Designing a nanobody against the RelE toxin

The target is RelE, the toxin of an alphaproteobacterial toxin-antitoxin system: MSKPLHTVVETPDYVADAKRAGTTEAERQRSVDTYAKTPDYGDEIQGSGGFRKGRVAGRGKGRSGGYRVVSIYLDETTPVFLVAVLSKGDRENFTDAEVAEFKKVATAIKSARRRSKQR

The starting nanobody, numbered sequentially along its chain, is: DVQLVESGGGLVQAGGSLRVSCAASGRTSSIRAMGWFRQAPGKEREFVAAISSSDGSTYYADSVKGRFTISRDSAKNTVYLQMNSLKPEDTAVYYCAALPFNLYYLLHMDELYSYWGQGTQVTVSS

This is the structural model for those sequences.
């Protein structure tokens, strides 16, 4: 039997990035479907506390020809957040400062979820 | 790398209005959202309002909705909070904060904000 689909949230920044990258609504829906089926899709950004980067295929291209998506996956009960699309020519790696910011965000989400569950 | 400076606080009579400002400087291109929080003596810091840099969407705490308006001047990297119909319970230090990601409905969470100003006192007398 197929696994239940995971909740995916497209953040406003992600939507803006994706439109600037020239994605269609159909391509954005395929990205949502990818993360709904595979919430830990892509490679973990080491030290980020749950941020991941991955390529999602574009029209008529393999995964290497698609867009680079930044996401957050924390656990099975937390929505996956799509937070950015990386531009062509962006560096493949994030700086230590950028990763530290990612860690703060991931920690804040985890803290907010714990407080919500305790209420 | 990002500095936030609030201004415009002061003493105002109940029912009055006041506008506070927050100017951002430094690496401002990294800012995706800015918000206002407030803290009264003996209370936890609470969310007031936020505005997205990406689409200009605004978000408000229920306690201020309809009375406060957040706005942004992107040319000046400045965010404003227009506070109308002020009540004594609005008395607090108002803090500006900035966030490098706009995480949808999570903008009320102070843990997400990476940069903070020093605060400006708003006092509403009855």
């Amino acid at each position: 039997m197929s696994k239940p689909l995971h909740t995916v949230v497209e953040t406003p920044d992600y939507v803006a990035d994706a439109k600037r990258a020239g994605t269609t609504e159909a391509e954005r829906q395929r990205s949502v479907d990818t993360y709904a089926k595979t919430p830990d899709y892509g490679d973990e950004i080491q030290g980020s506390g749950g941020f991941r980067k991955g390529r999602v295929a574009g029209r008529g291209k393999g995964r290497s020809g698609g867009y680079r998506v930044v996401s957050i996956y924390l656990d099975e009960t937390t929505p996956v957040f799509l937070v950015a699309v990386l531009s062509k020519g962006d560096r493949e790696n994030f700086t230590d400062a950028e990763v530290a910011e990612f860690k703060k965000v991931a920690t804040a989400i985890k803290s907010a979820r714990r407080r919500s569950k305790q209420r | 790398d990002v500095q936030l400076v609030e201004s415009g606080g002061g003493l105002v009579q109940a029912g009055g209005s006041l506008r506070v400002s927050c100017a951002a400087s430094g690496r401002t291109s990294s800012i995706r959202a800015m918000g206002w929080f407030r803290q009264a003596p003996g209370k936890e810091r609470e969310f007031v309002a936020a505005i997205s840099s990406s689409d200009g969407s605004t978000y408000y705490a229920d306690s201020v909705k309809g009375r406060f308006t957040i706005s942004r001047d992107s040319a000046k990297n400045t965010v404003y909070l227009q506070m109308n119909s002020l009540k004594p319970e609005d008395t607090a230090v108002y803090y500006c904060a900035a966030l490098p990601f706009n995480l949808y409905y999570l903008l009320h969470m102070d843990e997400l904000y990476s940069y903070w100003g020093q605060g400006t006192q708003v006092t509403v007398s009855s």

The site on the target spans a helix carrying Pro12, Asp13 and Asp17, strands carrying Phe51, Phe81 and Val83, and a helical stretch from Ala97 to Arg115. All structures and binding effects here are computed, not measured. Each trial is compared with the parent sequence, the best design so far.

The first trial makes L106K and L112P in CDR3, and the variant loses on predicted affinity. Neither it nor the parent sequence docks convincingly, so contacts cannot explain the loss.

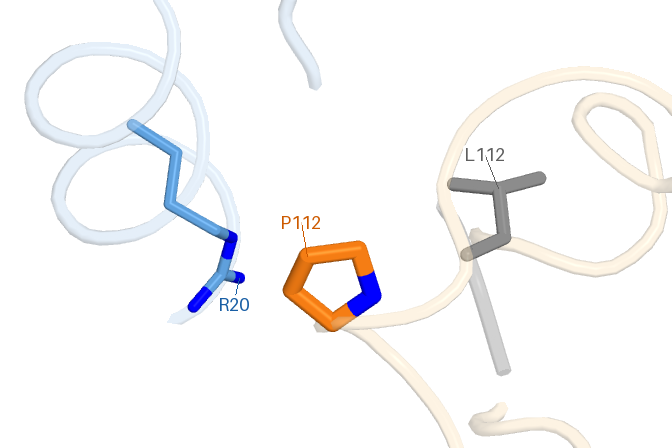
L112P near target Arg20, with the old binder overlaid on the new pose, the old side chain gray, the new one orange and target residues blue. These views use one predicted model apiece and draw its polar contacts as dashes; the text counts only contacts that most of the models share.

With P100F, L103F and Y105N in CDR3, the modelled binder seems no different in strength. Binder Phe100 meets target Glu101, and binder Phe103 lies against target Ile72, Phe81, Val83, Val105 and Ile109, while the new asparagine finds no lasting partner. The parent sequence stays.

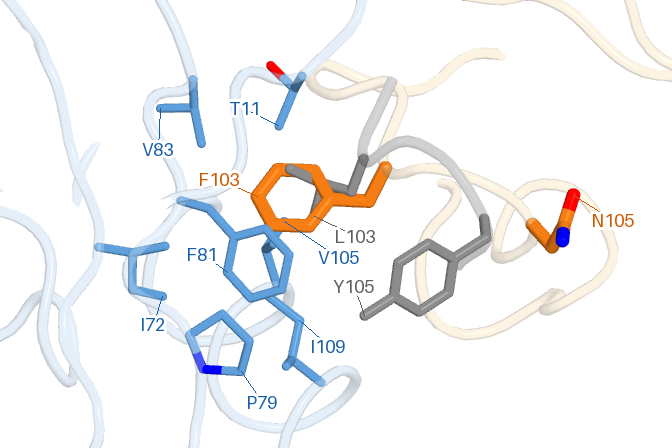
L103F and Y105N with target residues including Ile72, Phe81, Val83 and Ile109.

Pairing L112P with Y113I in CDR3 weakens the predicted interaction. There is again no reliable pose to interpret.

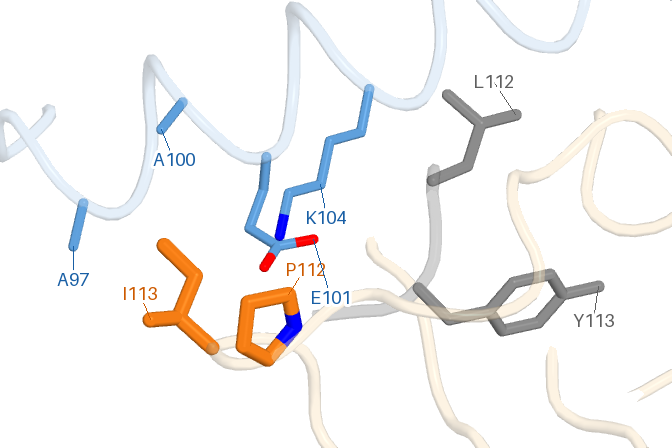
L112P and Y113I near target Glu101 and Lys104, with the old binder overlaid on the new pose.

S54V in CDR2 and P100I in CDR3 together win on predicted affinity and are kept. The nanobody now has a credible pose, with its Val54 against target Asp13 and its Ile100 against target Glu101 and Phe102. Added nonpolar surface may help seat the loops, though the two substitutions cannot be separated.

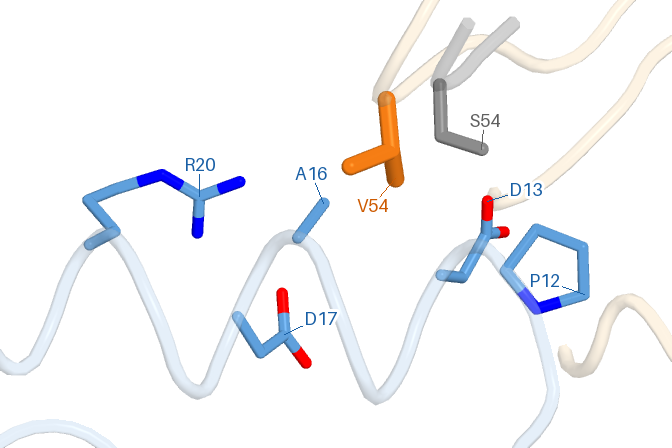
S54V beside target Pro12, Asp13, Ala16, Asp17 and Arg20.

Next come R27K and R32Y in CDR1 with L112V in CDR3, giving a seemingly far weaker binder with no dependable pose. In the parent sequence, Arg27 and Arg32 form salt bridges to target Glu98 and Asp17, and Leu112 rests on target Val105 and Ala108. Tyrosine cannot replace arginine's charge, which is one plausible cause.

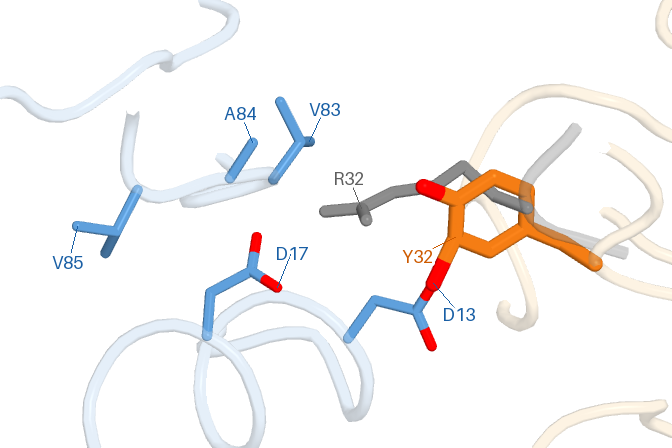
R32Y with target Asp13, Asp17 and Val83 to Val85.

With R32K and L103F, the modelled interaction loses much of its strength, and the pose becomes uncertain. Lysine keeps the charge but lacks the broad guanidinium group that arginine offers target Asp17. Alternatively, phenylalanine may fit poorly where binder Leu103 meets target Ile109 in this pose.

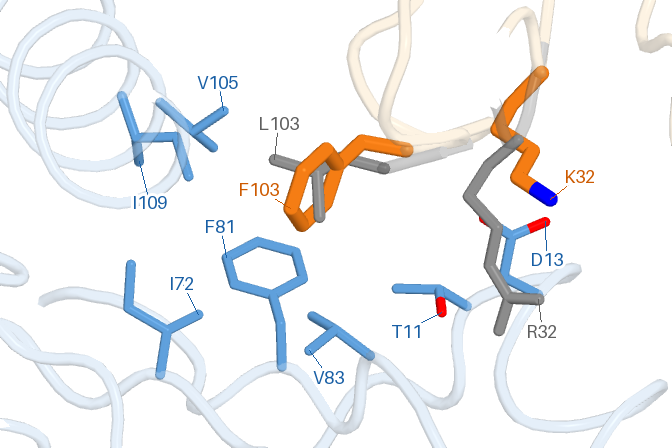
R32K and L103F with target residues including Asp13, Phe81 and Ile109.

Y105F and Y115F each remove a hydroxyl from CDR3, and the variant loses on predicted affinity. Binder residue 105 still lies on target Phe81, while residue 115 gives up a faint contact with target Glu101. Such small changes do not clearly explain the result.

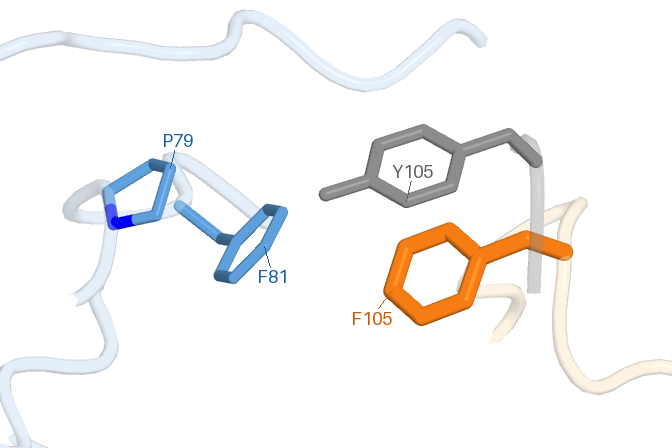
Y105F beside target Pro79 and Phe81.

Combining S52R in CDR2 with L112A yields a seemingly much weaker binder that no longer docks reliably. The substitutions remove binder Ser52's hydrogen bond to target Asp13 and trim the leucine lying on target Val105 and Ala108. Either could matter in this parent sequence.

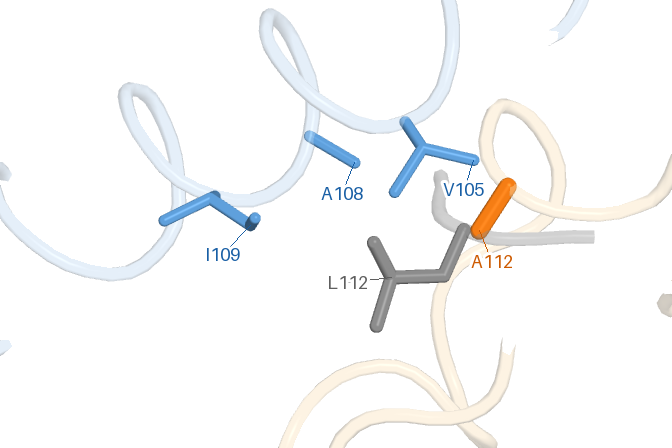
L112A opposite target Val105, Ala108 and Ile109.

With R32F and L112P, predicted binding falls steeply and the pose is unresolved. Phenylalanine cannot form a salt bridge with target Asp17, and proline may distort CDR3 where leucine lay on the target helix.

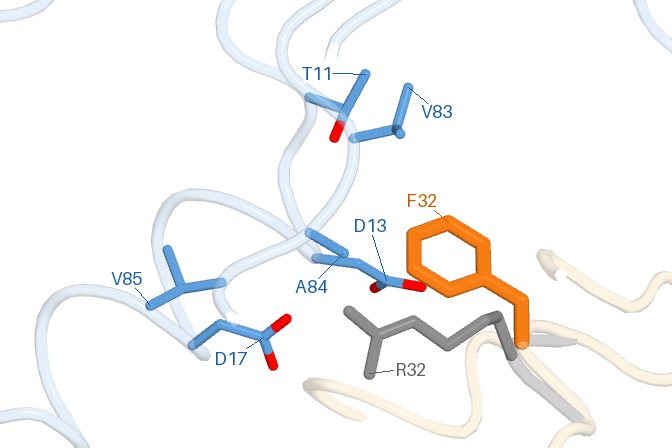
R32F near target Asp13 and Asp17, with the variant overlaid on the earlier pose.

F101V and S114N, both in CDR3, win on predicted affinity and enter the parent sequence. Binder Val101 keeps the phenylalanine's contacts with target Phe51, Val83 and Phe102, and trades target Val70 for Val105. Binder Asn114 hydrogen bonds to the backbone of target Glu101, a residue the serine also bonded to, while binder Asn102 eases off target Asp13. A compact side chain may sit better in the hydrophobic patch, but the asparagine could equally be responsible.

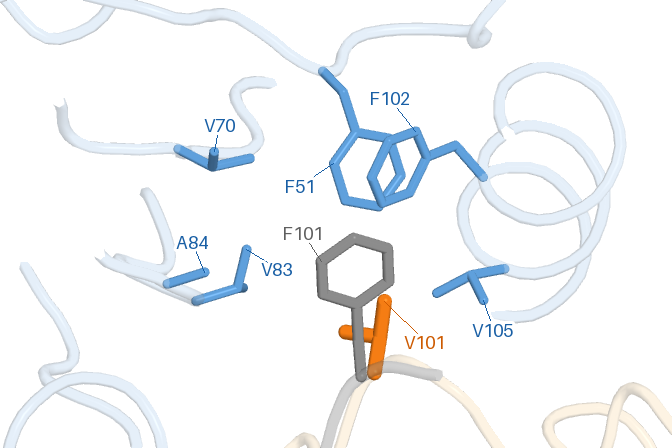
F101V among target Phe51, Val70, Val83, Ala84, Phe102 and Val105.

S52R with N102A in CDR3 gives a seemingly stronger binder, and both carry forward. Binder Arg52 lies against target Pro12, where serine only grazed Asp13, and binder Ala102 remains as peripheral as the asparagine was. Binder Leu106 reaches target Ile109, although some other packing is lost. S52R was part of a steep loss earlier, so its effect or its earlier partner's probably depends on the surrounding sequence.

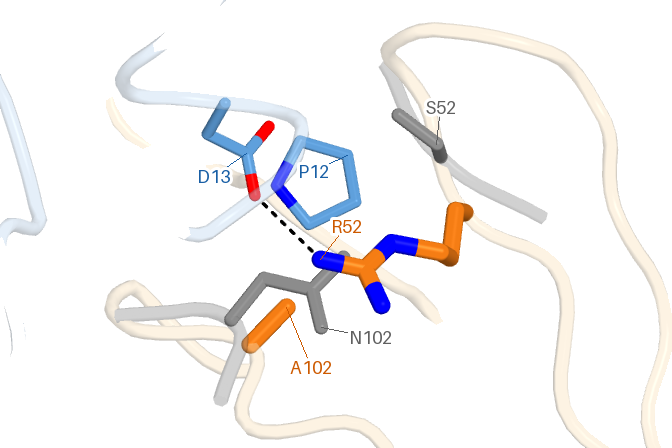
S52R and N102A beside target Pro12 and Asp13.

With Y105F and the reversion N114S, the predicted interaction weakens greatly and the pose shifts. Binder Ser114 still hydrogen bonds to target Glu101 but lacks the asparagine's packing. Binder Phe105 and Leu103 both leave target Phe81, and binder Val101 leaves target Val83. Despite new contacts along the helix, this retreat from the strands may account for the loss.

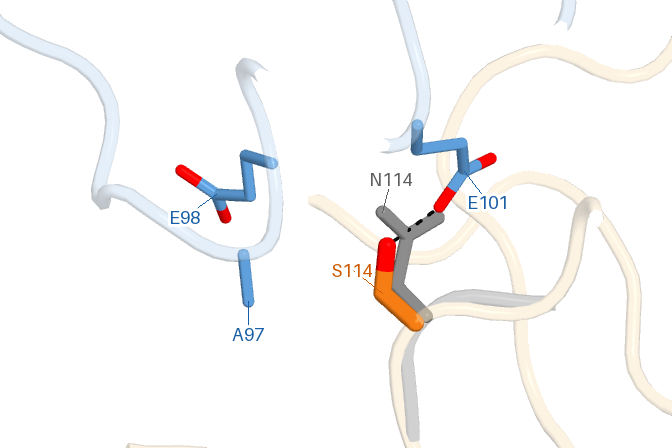
N114S near target Ala97, Glu98 and Glu101, with the old binder overlaid on the new pose.

G56D in CDR2, joined by Y105F and L112A, wins on predicted affinity, and all three are kept. Binder Phe105 holds target Phe81 and adds target Ile109 and Ala112, a nonpolar setting that suits a ring without a hydroxyl. Binder Ala112 only brushes the helix, much as leucine did, and Asp56 has no stable partner. Elsewhere, binder Arg27 gains a salt bridge to target Glu101, while Val54 leaves target Asp13. Y105F also appeared in losing variants, so the credit belongs to the combination.

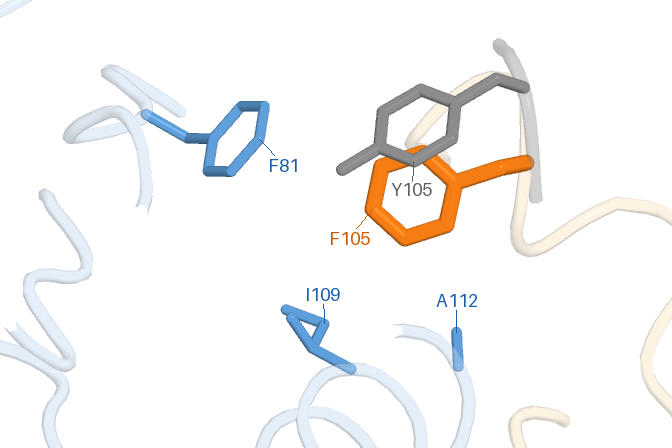
Y105F with target Phe81, Ile109 and Ala112.

R32K with L103N makes a seemingly far weaker binder with no trustworthy pose. In the parent sequence, Arg32 lies on target Asp13 and pairs with Asp17, while Leu103 covers target Phe81 and Ile109. A polar asparagine probably suits that surface poorly, and lysine may again be an inadequate stand-in.

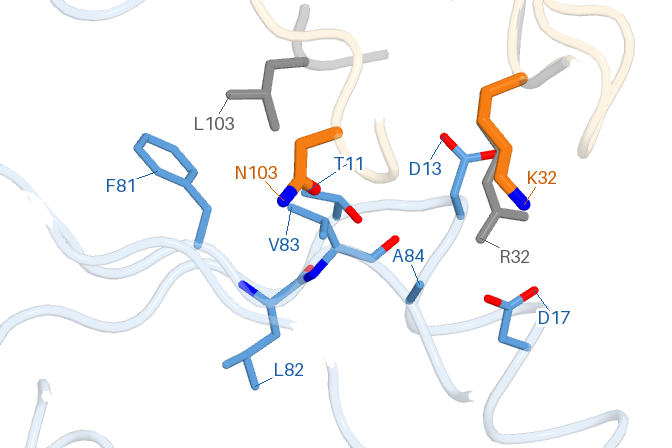
R32K and L103N near target Asp13, Asp17 and Phe81, with the variant overlaid on the earlier pose.

With L106S, E111G and Y113F in CDR3, the modelled interaction loses strength sharply. Serine gives up the leucine's packing on target Ala108 and Ile109, glycine removes the salt bridge to target Arg115, and phenylalanine loses a marginal contact with target Lys104. Binder Arg27 and Tyr115 also lose their bonds to target Glu101, suggesting that the disturbance spreads.

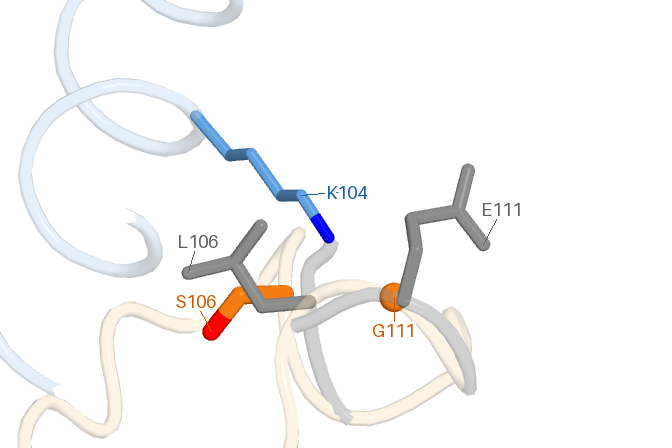
L106S and E111G near target Lys104, with the old binder overlaid on the new pose.

The best design carries S52R, S54V, G56D, P100I, F101V, N102A, Y105F, L112A and S114N, and is predicted to bind far better than the start: DVQLVESGGGLVQAGGSLRVSCAASGRTSSIRAMGWFRQAPGKEREFVAAIRSVDDSTYYADSVKGRFTISRDSAKNTVYLQMNSLKPEDTAVYYCAALIVALYFLLHMDEAYNYWGQGTQVTVSS

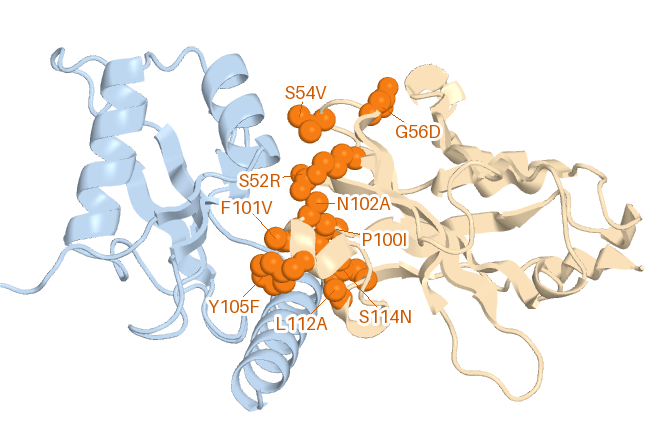
The final complex, with the target pale blue, the binder pale orange and side chains that differ from the start as orange spheres.

The predictions favor a nonpolar CDR3 covering the target's strands and neighboring helix. Binder Ile100 and Val101 together cover target Phe51, Val83, Phe102 and Val105. Binder Leu103, Phe105, Leu106 and Met109 spread over target Phe81, Ala108, Ile109 and Ala112.

Around that core, they favor complementary charges and hydrogen bonds. Binder Arg32 pairs with target Asp17, Arg52 with target Asp13, and Glu111 with target Arg115, while binder Arg27, Asn114 and Tyr115 converge on target Glu101.

They disfavor variants that replace binder Arg32, even with lysine, put polar residues at binder positions 103 or 106, remove Glu111, or place proline at 112. Every substitution came with others, so these warnings are inferences from combinations.